Reading a Binder Surface on a Fungal Ribonuclease H

The target is ribonuclease H from Aspergillaceae, a family of fungi; the chain shown may be one domain of a longer protein. Enzymes of this type cut the RNA strand of RNA-DNA hybrids.

Target sequence: MPYKMEIFTDGGCRNNGQPGATGAAAAVFQFLNRTQTLTRYLSEAESPTSQRAELTGIIIALEEALRKYNRLYFYPYLQVTIYSDSQYAVRCMTVWRATWVQNGWRNSNGDPVANTDLLWEALQLQEEIEKNGVVHYAWIPRTQNTMADAAVNQRLDQRY

The site combines strand residues (Tyr3, Lys4, Phe31, Arg34), loop residues (Leu32, Asn33, Leu72, Tyr73, Phe74) and Arg71 at a helix. It therefore offers greasy and aromatic surface, two arginines, and exposed backbone that can hydrogen bond. The binder is an 84-residue miniprotein that meets it mainly with its third helix, helped by an N-terminal loop.

Starting binder: MLDPSKNQGALYVKDGKVVFDGKRLDQFKLSPVELAERILERAFGPDVKFDLAYDPKTQTVSVELTKKQAKRLFDNFDVILQEL

Computed backbone of the complex, before any changes:
Amino acid sequence: MPYKMEIFTDGGCRNNGQPGATGAAAAVFQFLNRTQTLTRYLSEAESPTSQRAELTGIIIALEEALRKYNRLYFYPYLQVTIYSDSQYAVRCMTVWRATWVQNGWRNSNGDPVANTDLLWEALQLQEEIEKNGVVHYAWIPRTQNTMADAAVNQRLDQRY
Amino acid sequence: MLDPSKNQGALYVKDGKVVFDGKRLDQFKLSPVELAERILERAFGPDVKFDLAYDPKTQTVSVELTKKQAKRLFDNFDVILQEL
Repeated sequence: MPYKMEIFTDGGCRNNGQPGATGAAAAVFQFLNRTQTLTRYLSEAESPTSQRAELTGIIIALEEALRKYNRLYFYPYLQVTIYSDSQYAVRCMTVWRATWVQNGWRNSNGDPVANTDLLWEALQLQEEIEKNGVVHYAWIPRTQNTMADAAVNQRLDQRY
Repeated sequence: MLDPSKNQGALYVKDGKVVFDGKRLDQFKLSPVELAERILERAFGPDVKFDLAYDPKTQTVSVELTKKQAKRLFDNFDVILQEL
């Protein structure tokens, strides 16, 4: 019987595209017995964008899913579902292997794909999980992602 | 079919003991004591014995675990619940 992890992710950025931008990312694990929220702040020094914050939320989810899986007493087949309200992030994660790996990481305009550092990190984590599992990405409307959205805003208000 | 909202808070620490809340686990077809025994056996194997205390007023089962045992139980609780 597969073990299922359902994880809601979000990211946000204040002053996006401007000097002084700050960001935050969140991953919310929905367990049968509890909800667990993880957040990460993206400081001005990291030059965050909303896209980078959204991808960071996915990275938090993948990292923690793998860490939790490695702590289990027994290792069932793992099914990770990551929910995001970012069409950008979902598209990145659902087409990266078939498209960007094959074309040298170029977008449809022929320019280098943005955020390849984060995308590569997410790829490595997903491949580790998929040694005995599968990762699915699902787009959801923001109205269905309220806990992750609140966690992002809360972390942004914290400013560290 | 399991309802995640019903299981919230089903496992917690109180007064130095790990507590199984039978009311939050009643969607399983086992008594609170049988459920706690099955969960503990799955987490620690059949050779580890536990002294369980059942409170019928609250429908809770309490057990003394070491910190290492409690961490292992909490780390595995979700996957064990999904197997039931």

Every structure here, and every effect on binding, comes from a structure prediction model's scoring of the interface; nothing was measured. In each round a change is made to the parent, the best design so far, and compared with it.

Round 1. True or false: p.Ala10Gln strengthens binding to the target.
Prediction: False; binding gets much weaker. Ala10 sits in the binder's N-terminal loop, only just within reach of the target's Asn33. With Gln10 the model no longer places the binder with confidence, so there are no new contacts to interpret. Glutamine is larger and more polar than alanine, and a likely reason is that this tight spot has no room for it. The starting design stays the parent.

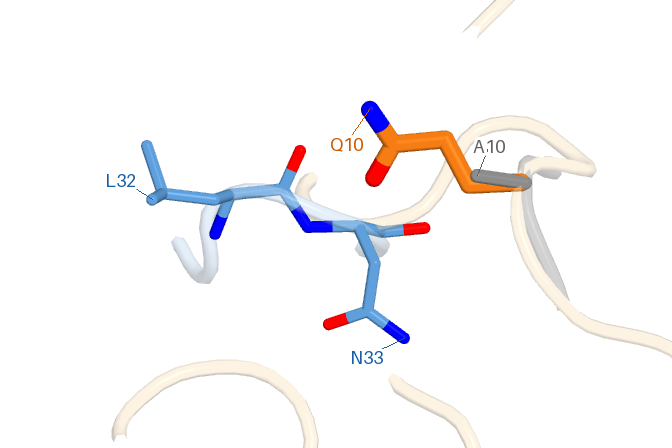
Close-up of p.Ala10Gln laid onto the earlier design's pose, near target Leu32 and Asn33, with the old side chain gray, the new one orange and the target's residues blue. Only one of the repeated predictions is pictured each time, with dashes for its possible hydrogen bonds; the text counts only contacts that most of the models share.

Round 2. Will p.Asn7Lys together with p.Val79Ala let the binder engage the target more strongly?
Prediction: Yes, much more strongly. Asn7, in the loop, packs against the target's Leu32 and Asn33; Lys7 has no lasting contact. On helix 3, Val79 lies against Tyr3 and Phe74, and the smaller Ala79 keeps both and adds Leu72. Elsewhere, binder Arg24 now hydrogen bonds to the backbone of Asn33, Asp78 forms a salt bridge with Arg34, and Gln82 packs on Lys4. In exchange, Leu2 and Pro4 leave Leu32, and Phe77 leaves Asn33. The smaller alanine may let the helix settle closer, but the two changes came together and the credit cannot be divided. The double variant becomes the parent.

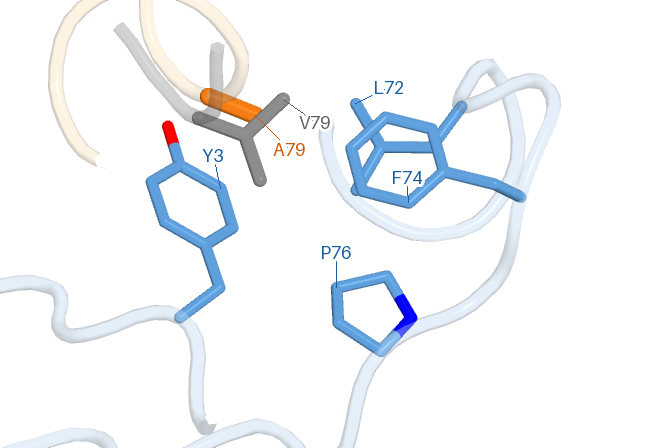
Close-up of p.Val79Ala, with target Tyr3, Leu72, Phe74 and Pro76.

Round 3. Suppose someone swapped in p.Asp75Glu. Would that be an upgrade for binding?
Prediction: No, a downgrade. Asp75, on helix 3, packs on the target's Arg71 and forms a salt bridge with it. Glu75 does both as well, so the listed contacts don't account for the loss. Since the charge is unchanged, the extra length of glutamate is the likeliest culprit. The parent keeps Asp75.

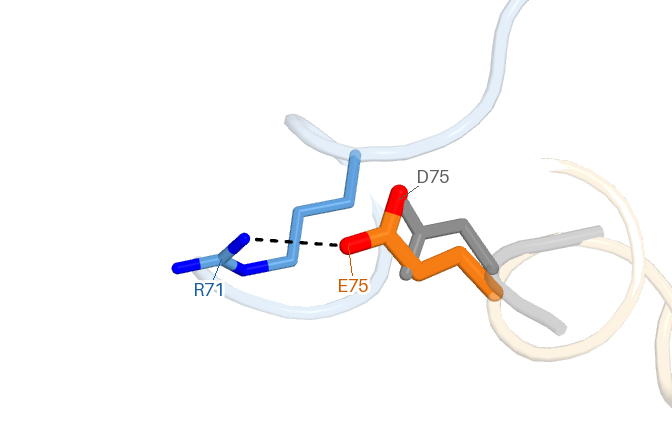
Close-up of p.Asp75Glu, with target Arg71.

Round 4. True or false: p.Lys6Leu strengthens binding to the target.
Prediction: False; binding is essentially unchanged. Residue 6 is in the binder's N-terminal loop, and neither the lysine nor the leucine makes a steady contact with the target. Exchanging a charged side chain for a greasy one probably matters little here because the position looks out of the target's reach. The parent is unchanged.

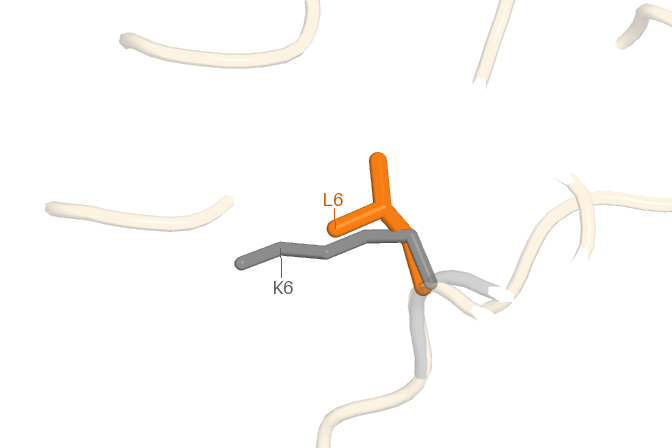
Close-up of p.Lys6Leu, where no target residue is close enough to be drawn.

Round 5. Will p.Gln8Trp combined with p.Gln82Arg let the binder engage the target more strongly?
Prediction: No, far less strongly. In the parent, loop residue Gln8 packs on the target's Arg34, while Gln82 on helix 3 packs on Tyr3, Lys4 and Leu32 and hydrogen bonds to the backbone of Lys4. With both changes the model finds no placement it trusts, so the new side chains cannot be read. Arg82 would bring a positive charge up to Lys4, which is also positive, and that may contribute. Neither change can be blamed separately, and the parent stands.

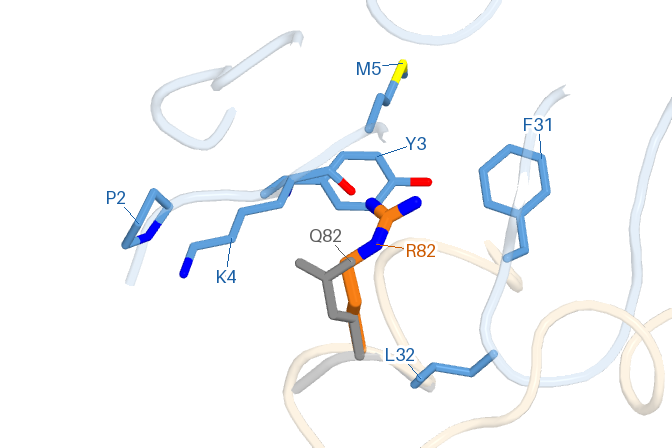
Close-up of p.Gln82Arg laid onto the earlier design's pose, with target Pro2, Tyr3, Lys4, Met5, Phe31 and Leu32.

Round 6. Suppose someone swapped in p.Phe77Tyr and p.Asp78Glu. Would that be an upgrade for binding?
Prediction: No, a steep downgrade. Both residues are on helix 3. Phe77 only grazes the target's Asn33, and Tyr77 grazes Asn33 and Arg34. Asp78 packs on Phe31 and pairs its charge with Arg34, and Glu78 does the same. The one listed loss is Gln8's packing on Arg34, which seems too small to explain so large a drop. The pair leaves open which change does the harm, and the parent is kept.

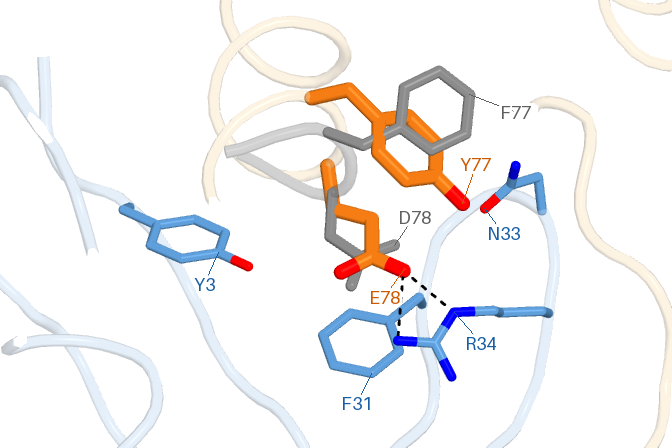
Close-up of p.Asp78Glu and p.Phe77Tyr, with target Tyr3, Phe31, Asn33 and Arg34.

Round 7. True or false: p.Glu83Asn strengthens binding to the target.
Prediction: False; binding is essentially unchanged. Glu83, near the end of helix 3, packs on the target's Phe74. The shorter Asn83 gives that up for a faint touch on Met1 and Pro2. Nearby, binder Arg42 stops packing on Phe74, but its backbone now hydrogen bonds to Tyr73. These small gains and losses may simply offset one another. The parent keeps Glu83.

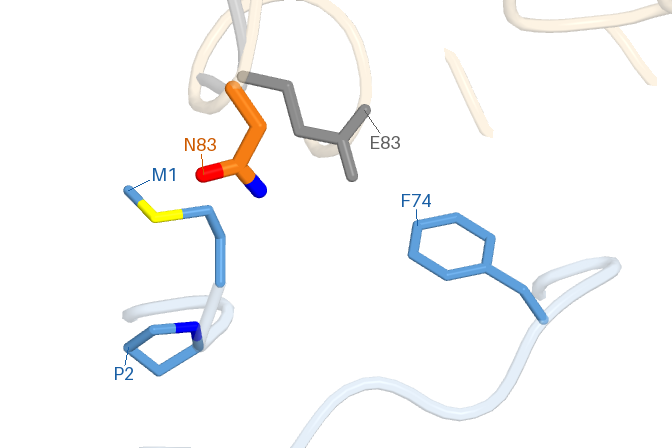
Close-up of p.Glu83Asn, with target Met1, Pro2 and Phe74.

Round 8. Will p.Gln8Trp combined with p.Leu25Glu let the binder engage the target more strongly?
Prediction: No, less strongly. Here Trp8 is placed: it leaves Arg34, packs on the target's Leu32 and Asn33, and hydrogen bonds to the backbone of Leu32. The backbone of binder Gly9 also gains a hydrogen bond to Asn33. Against that, Arg24 loses its hydrogen bond to the backbone of Asn33, and residue 25 on helix 1, which barely reached Asn33 as leucine, has no steady contact as glutamate. The loop gains contacts, yet predicted binding falls, and the contacts do not say why. The changes are not separated, and the parent remains.

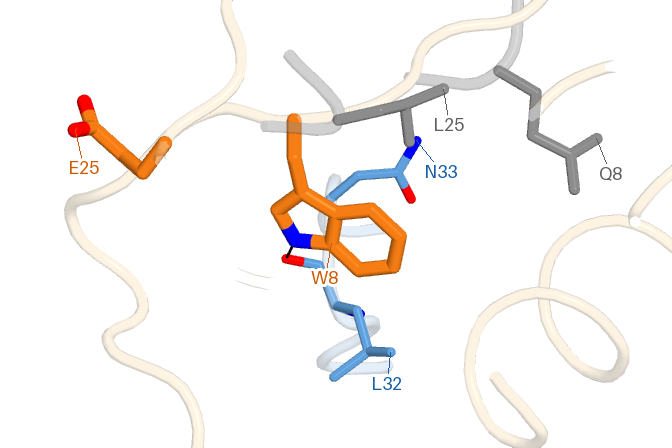
Close-up of p.Gln8Trp and p.Leu25Glu, with the old binder laid onto the new pose and target Leu32 and Asn33 drawn.

Round 9. Suppose someone swapped in p.Arg72Tyr. Would that be an upgrade for binding?
Prediction: No, a severe downgrade. Arg72, on helix 3, packs on the target's Tyr73 and hydrogen bonds to it; Tyr72 keeps only the packing. The surroundings shift too. Ala10 now packs on Asn33 and Gln27 hydrogen bonds to the backbone of Leu32, but Gln8 leaves Arg34, Arg24 loses the backbone of Asn33, and Arg42 leaves Phe74. Ring against ring apparently does not make up for the lost polar contacts. The parent keeps Arg72.

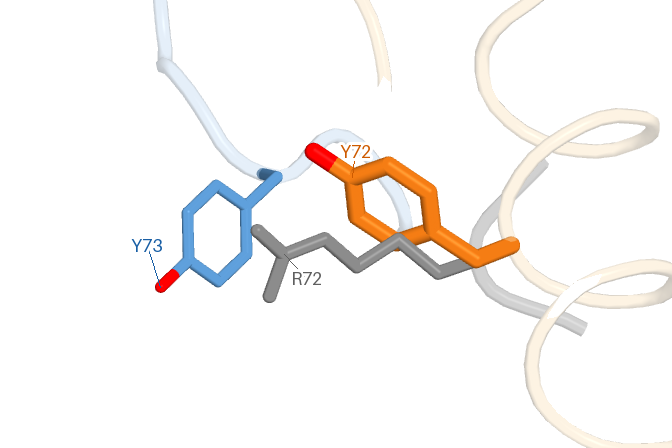
Close-up of p.Arg72Tyr, with target Tyr73.

Round 10. True or false: p.Glu83Met strengthens binding to the target.
Prediction: True, binding improves. Glu83 packs only on the target's Phe74, whereas Met83 packs on Met1, Phe74 and Pro76. Arg42 loses its packing on Phe74, a cost that seems to be outweighed. The likely reason is polarity: these neighbors are nonpolar, so a greasy side chain suits them better than a charged one. The design with Met83 becomes the parent.

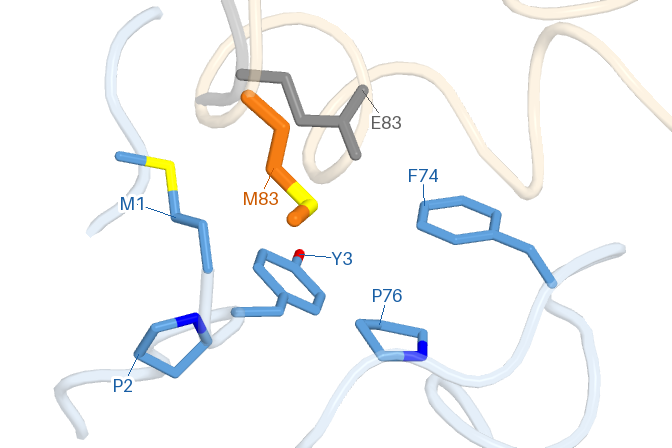
Close-up of p.Glu83Met, with target Met1, Pro2, Tyr3, Phe74 and Pro76.

Round 11. Will p.Lys6Leu, now tried beside Met83, let the binder engage the target more strongly?
Prediction: No, about as strongly. Residue 6 again has no steady contact with the target, whether lysine or leucine. Met83 picks up packing on Tyr3, but this brings no clear predicted gain. As in the earlier background, the position seems too remote to matter much. The parent keeps Lys6.

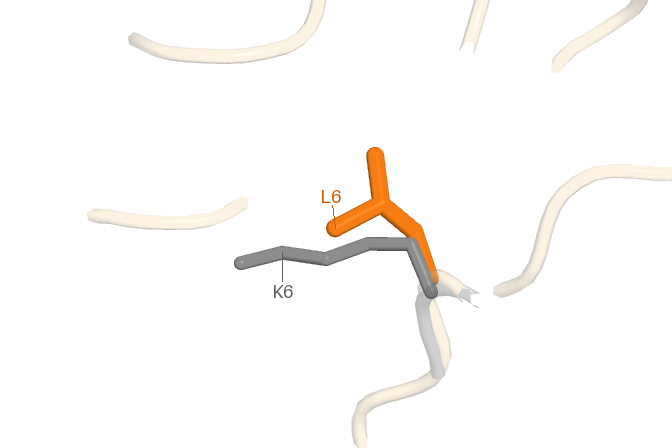
Close-up of p.Lys6Leu in the Met83 background, where no target residue is close enough to be drawn.

Round 12. Suppose someone swapped in p.Asp75Tyr and p.Ala79Asp. Would that be an upgrade for binding?
Prediction: No, a drastic downgrade. In the parent, Asp75 packs on the target's Arg71 and forms a salt bridge with it, while Ala79 packs on Tyr3, Leu72 and Phe74. With both changes the model has no trustworthy placement to offer. The pair takes a negative charge away from Arg71 and puts one among mostly greasy neighbors, which plausibly hurts at both ends, though the shares are unknown. The parent is retained.

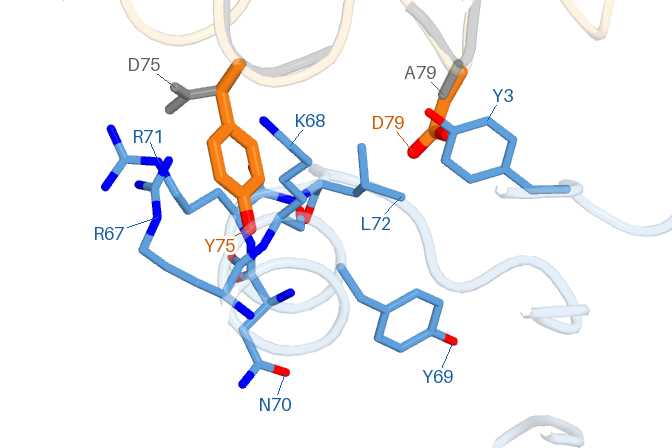
Close-up of p.Ala79Asp and p.Asp75Tyr laid onto the earlier design's pose, with target Tyr3, Arg67, Lys68, Tyr69, Asn70, Arg71 and Leu72.

Round 13. True or false: p.Pro4Leu together with p.Lys68Glu strengthens binding to the target.
Prediction: False; binding gets weaker. Pro4 is in the N-terminal loop and Lys68 at the start of the binding helix, helix 3. Neither has a steady contact with the target, before or after. The contacts therefore offer no explanation, and the pair does not show which change matters. The parent holds.

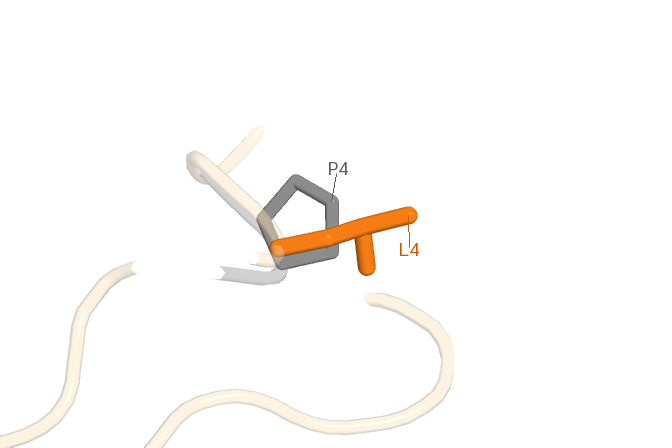
Close-up of p.Pro4Leu from the double variant, where no target residue is close enough to be drawn.

Round 14. Will p.Pro4Leu alone let the binder engage the target more strongly?
Prediction: No, less strongly. This separates one half of the previous pair: losing the proline is enough to weaken predicted binding, while the effect of p.Lys68Glu stays unresolved. Residue 4 still has no steady contact with the target. Proline is unusually rigid, so it may help by holding the loop in shape. The parent keeps Pro4.

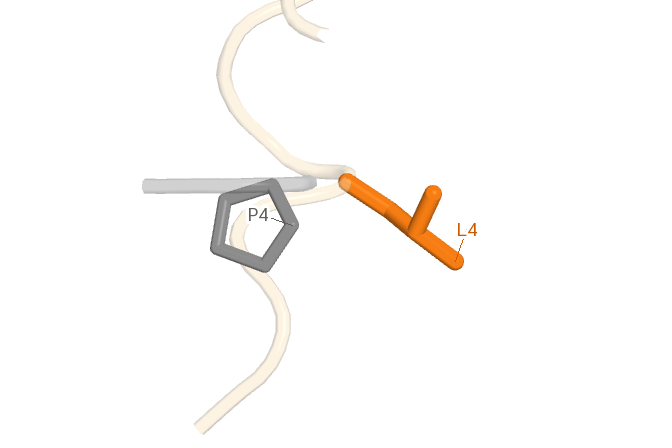
Close-up of p.Pro4Leu, with the old binder laid onto the new pose and no target residue close enough to be drawn.

Round 15. Suppose someone swapped in p.Lys6Leu and p.Gln8Ser. Would that be an upgrade for binding?
Prediction: No, more of a wash. Leu6 again has no steady contact with the target. Ser8 still packs on Arg34, as Gln8 does, and adds a hydrogen bond to it. Since p.Lys6Leu is neutral by itself in this same parent, p.Gln8Ser looks close to neutral too; a small polar residue seems to serve as well as a longer one. The parent is unchanged.

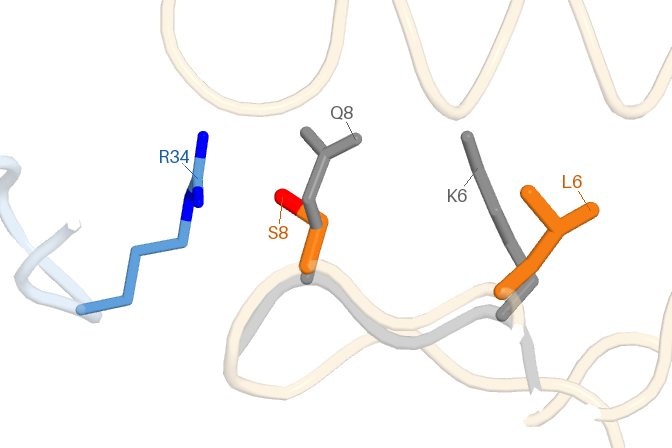
Close-up of p.Gln8Ser and p.Lys6Leu, with target Arg34.

The best design overall is the parent from round 10. It differs from the start by p.Asn7Lys, p.Val79Ala and p.Glu83Met, and its predicted binding is far stronger than the starting design's.

Final binder: MLDPSKKQGALYVKDGKVVFDGKRLDQFKLSPVELAERILERAFGPDVKFDLAYDPKTQTVSVELTKKQAKRLFDNFDAILQML

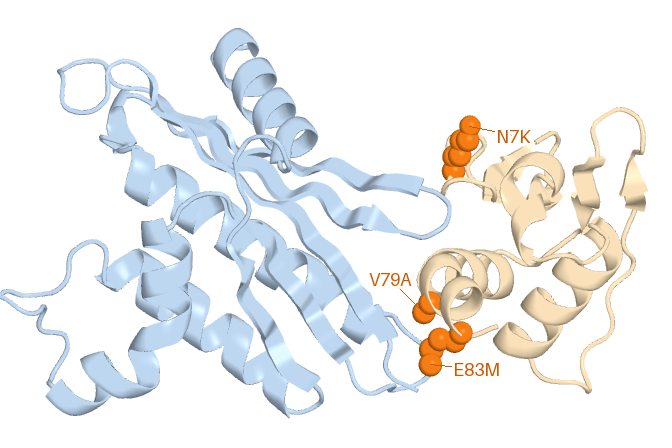
The whole final complex, target pale blue and binder pale orange, with the side chains that differ from the start as orange spheres.

What this target wants from a binder

The predictions favor a third helix that matches the target's surface patch by patch. Facing Arg71 and Arg34, they favor aspartate at 75 and 78. Glutamate at 75 is predicted to be worse even with its salt bridge intact; at 78 the same warning is weaker, because Phe77 changed too. Beside Tyr73, keep Arg72, which both packs and hydrogen bonds.

Against Tyr3, Leu72 and Phe74, a small alanine at 79 belongs to the best design, though its benefit was never separated from that of Lys7. Avoiding a charge there is sensible but was tested only in a pair. At 83, near Met1, Phe74 and Pro76, a greasy methionine is the clearest single gain, while glutamate and asparagine come out about level.

Asn76 and Gln82 hydrogen bond to the target's backbone at Tyr73 and Lys4. They are worth keeping, although Asn76 was never varied and Gln82 only alongside another change.

In the loop, keep Ala10 small and Pro4 in place. At 8, a modest polar residue beside Arg34 is favored; both variants with tryptophan did worse, each with a second change. Position 6 is free to vary between lysine and leucine. The broader lesson is that more contacts do not guarantee stronger predicted binding: size, charge and loop shape have to suit the site as well.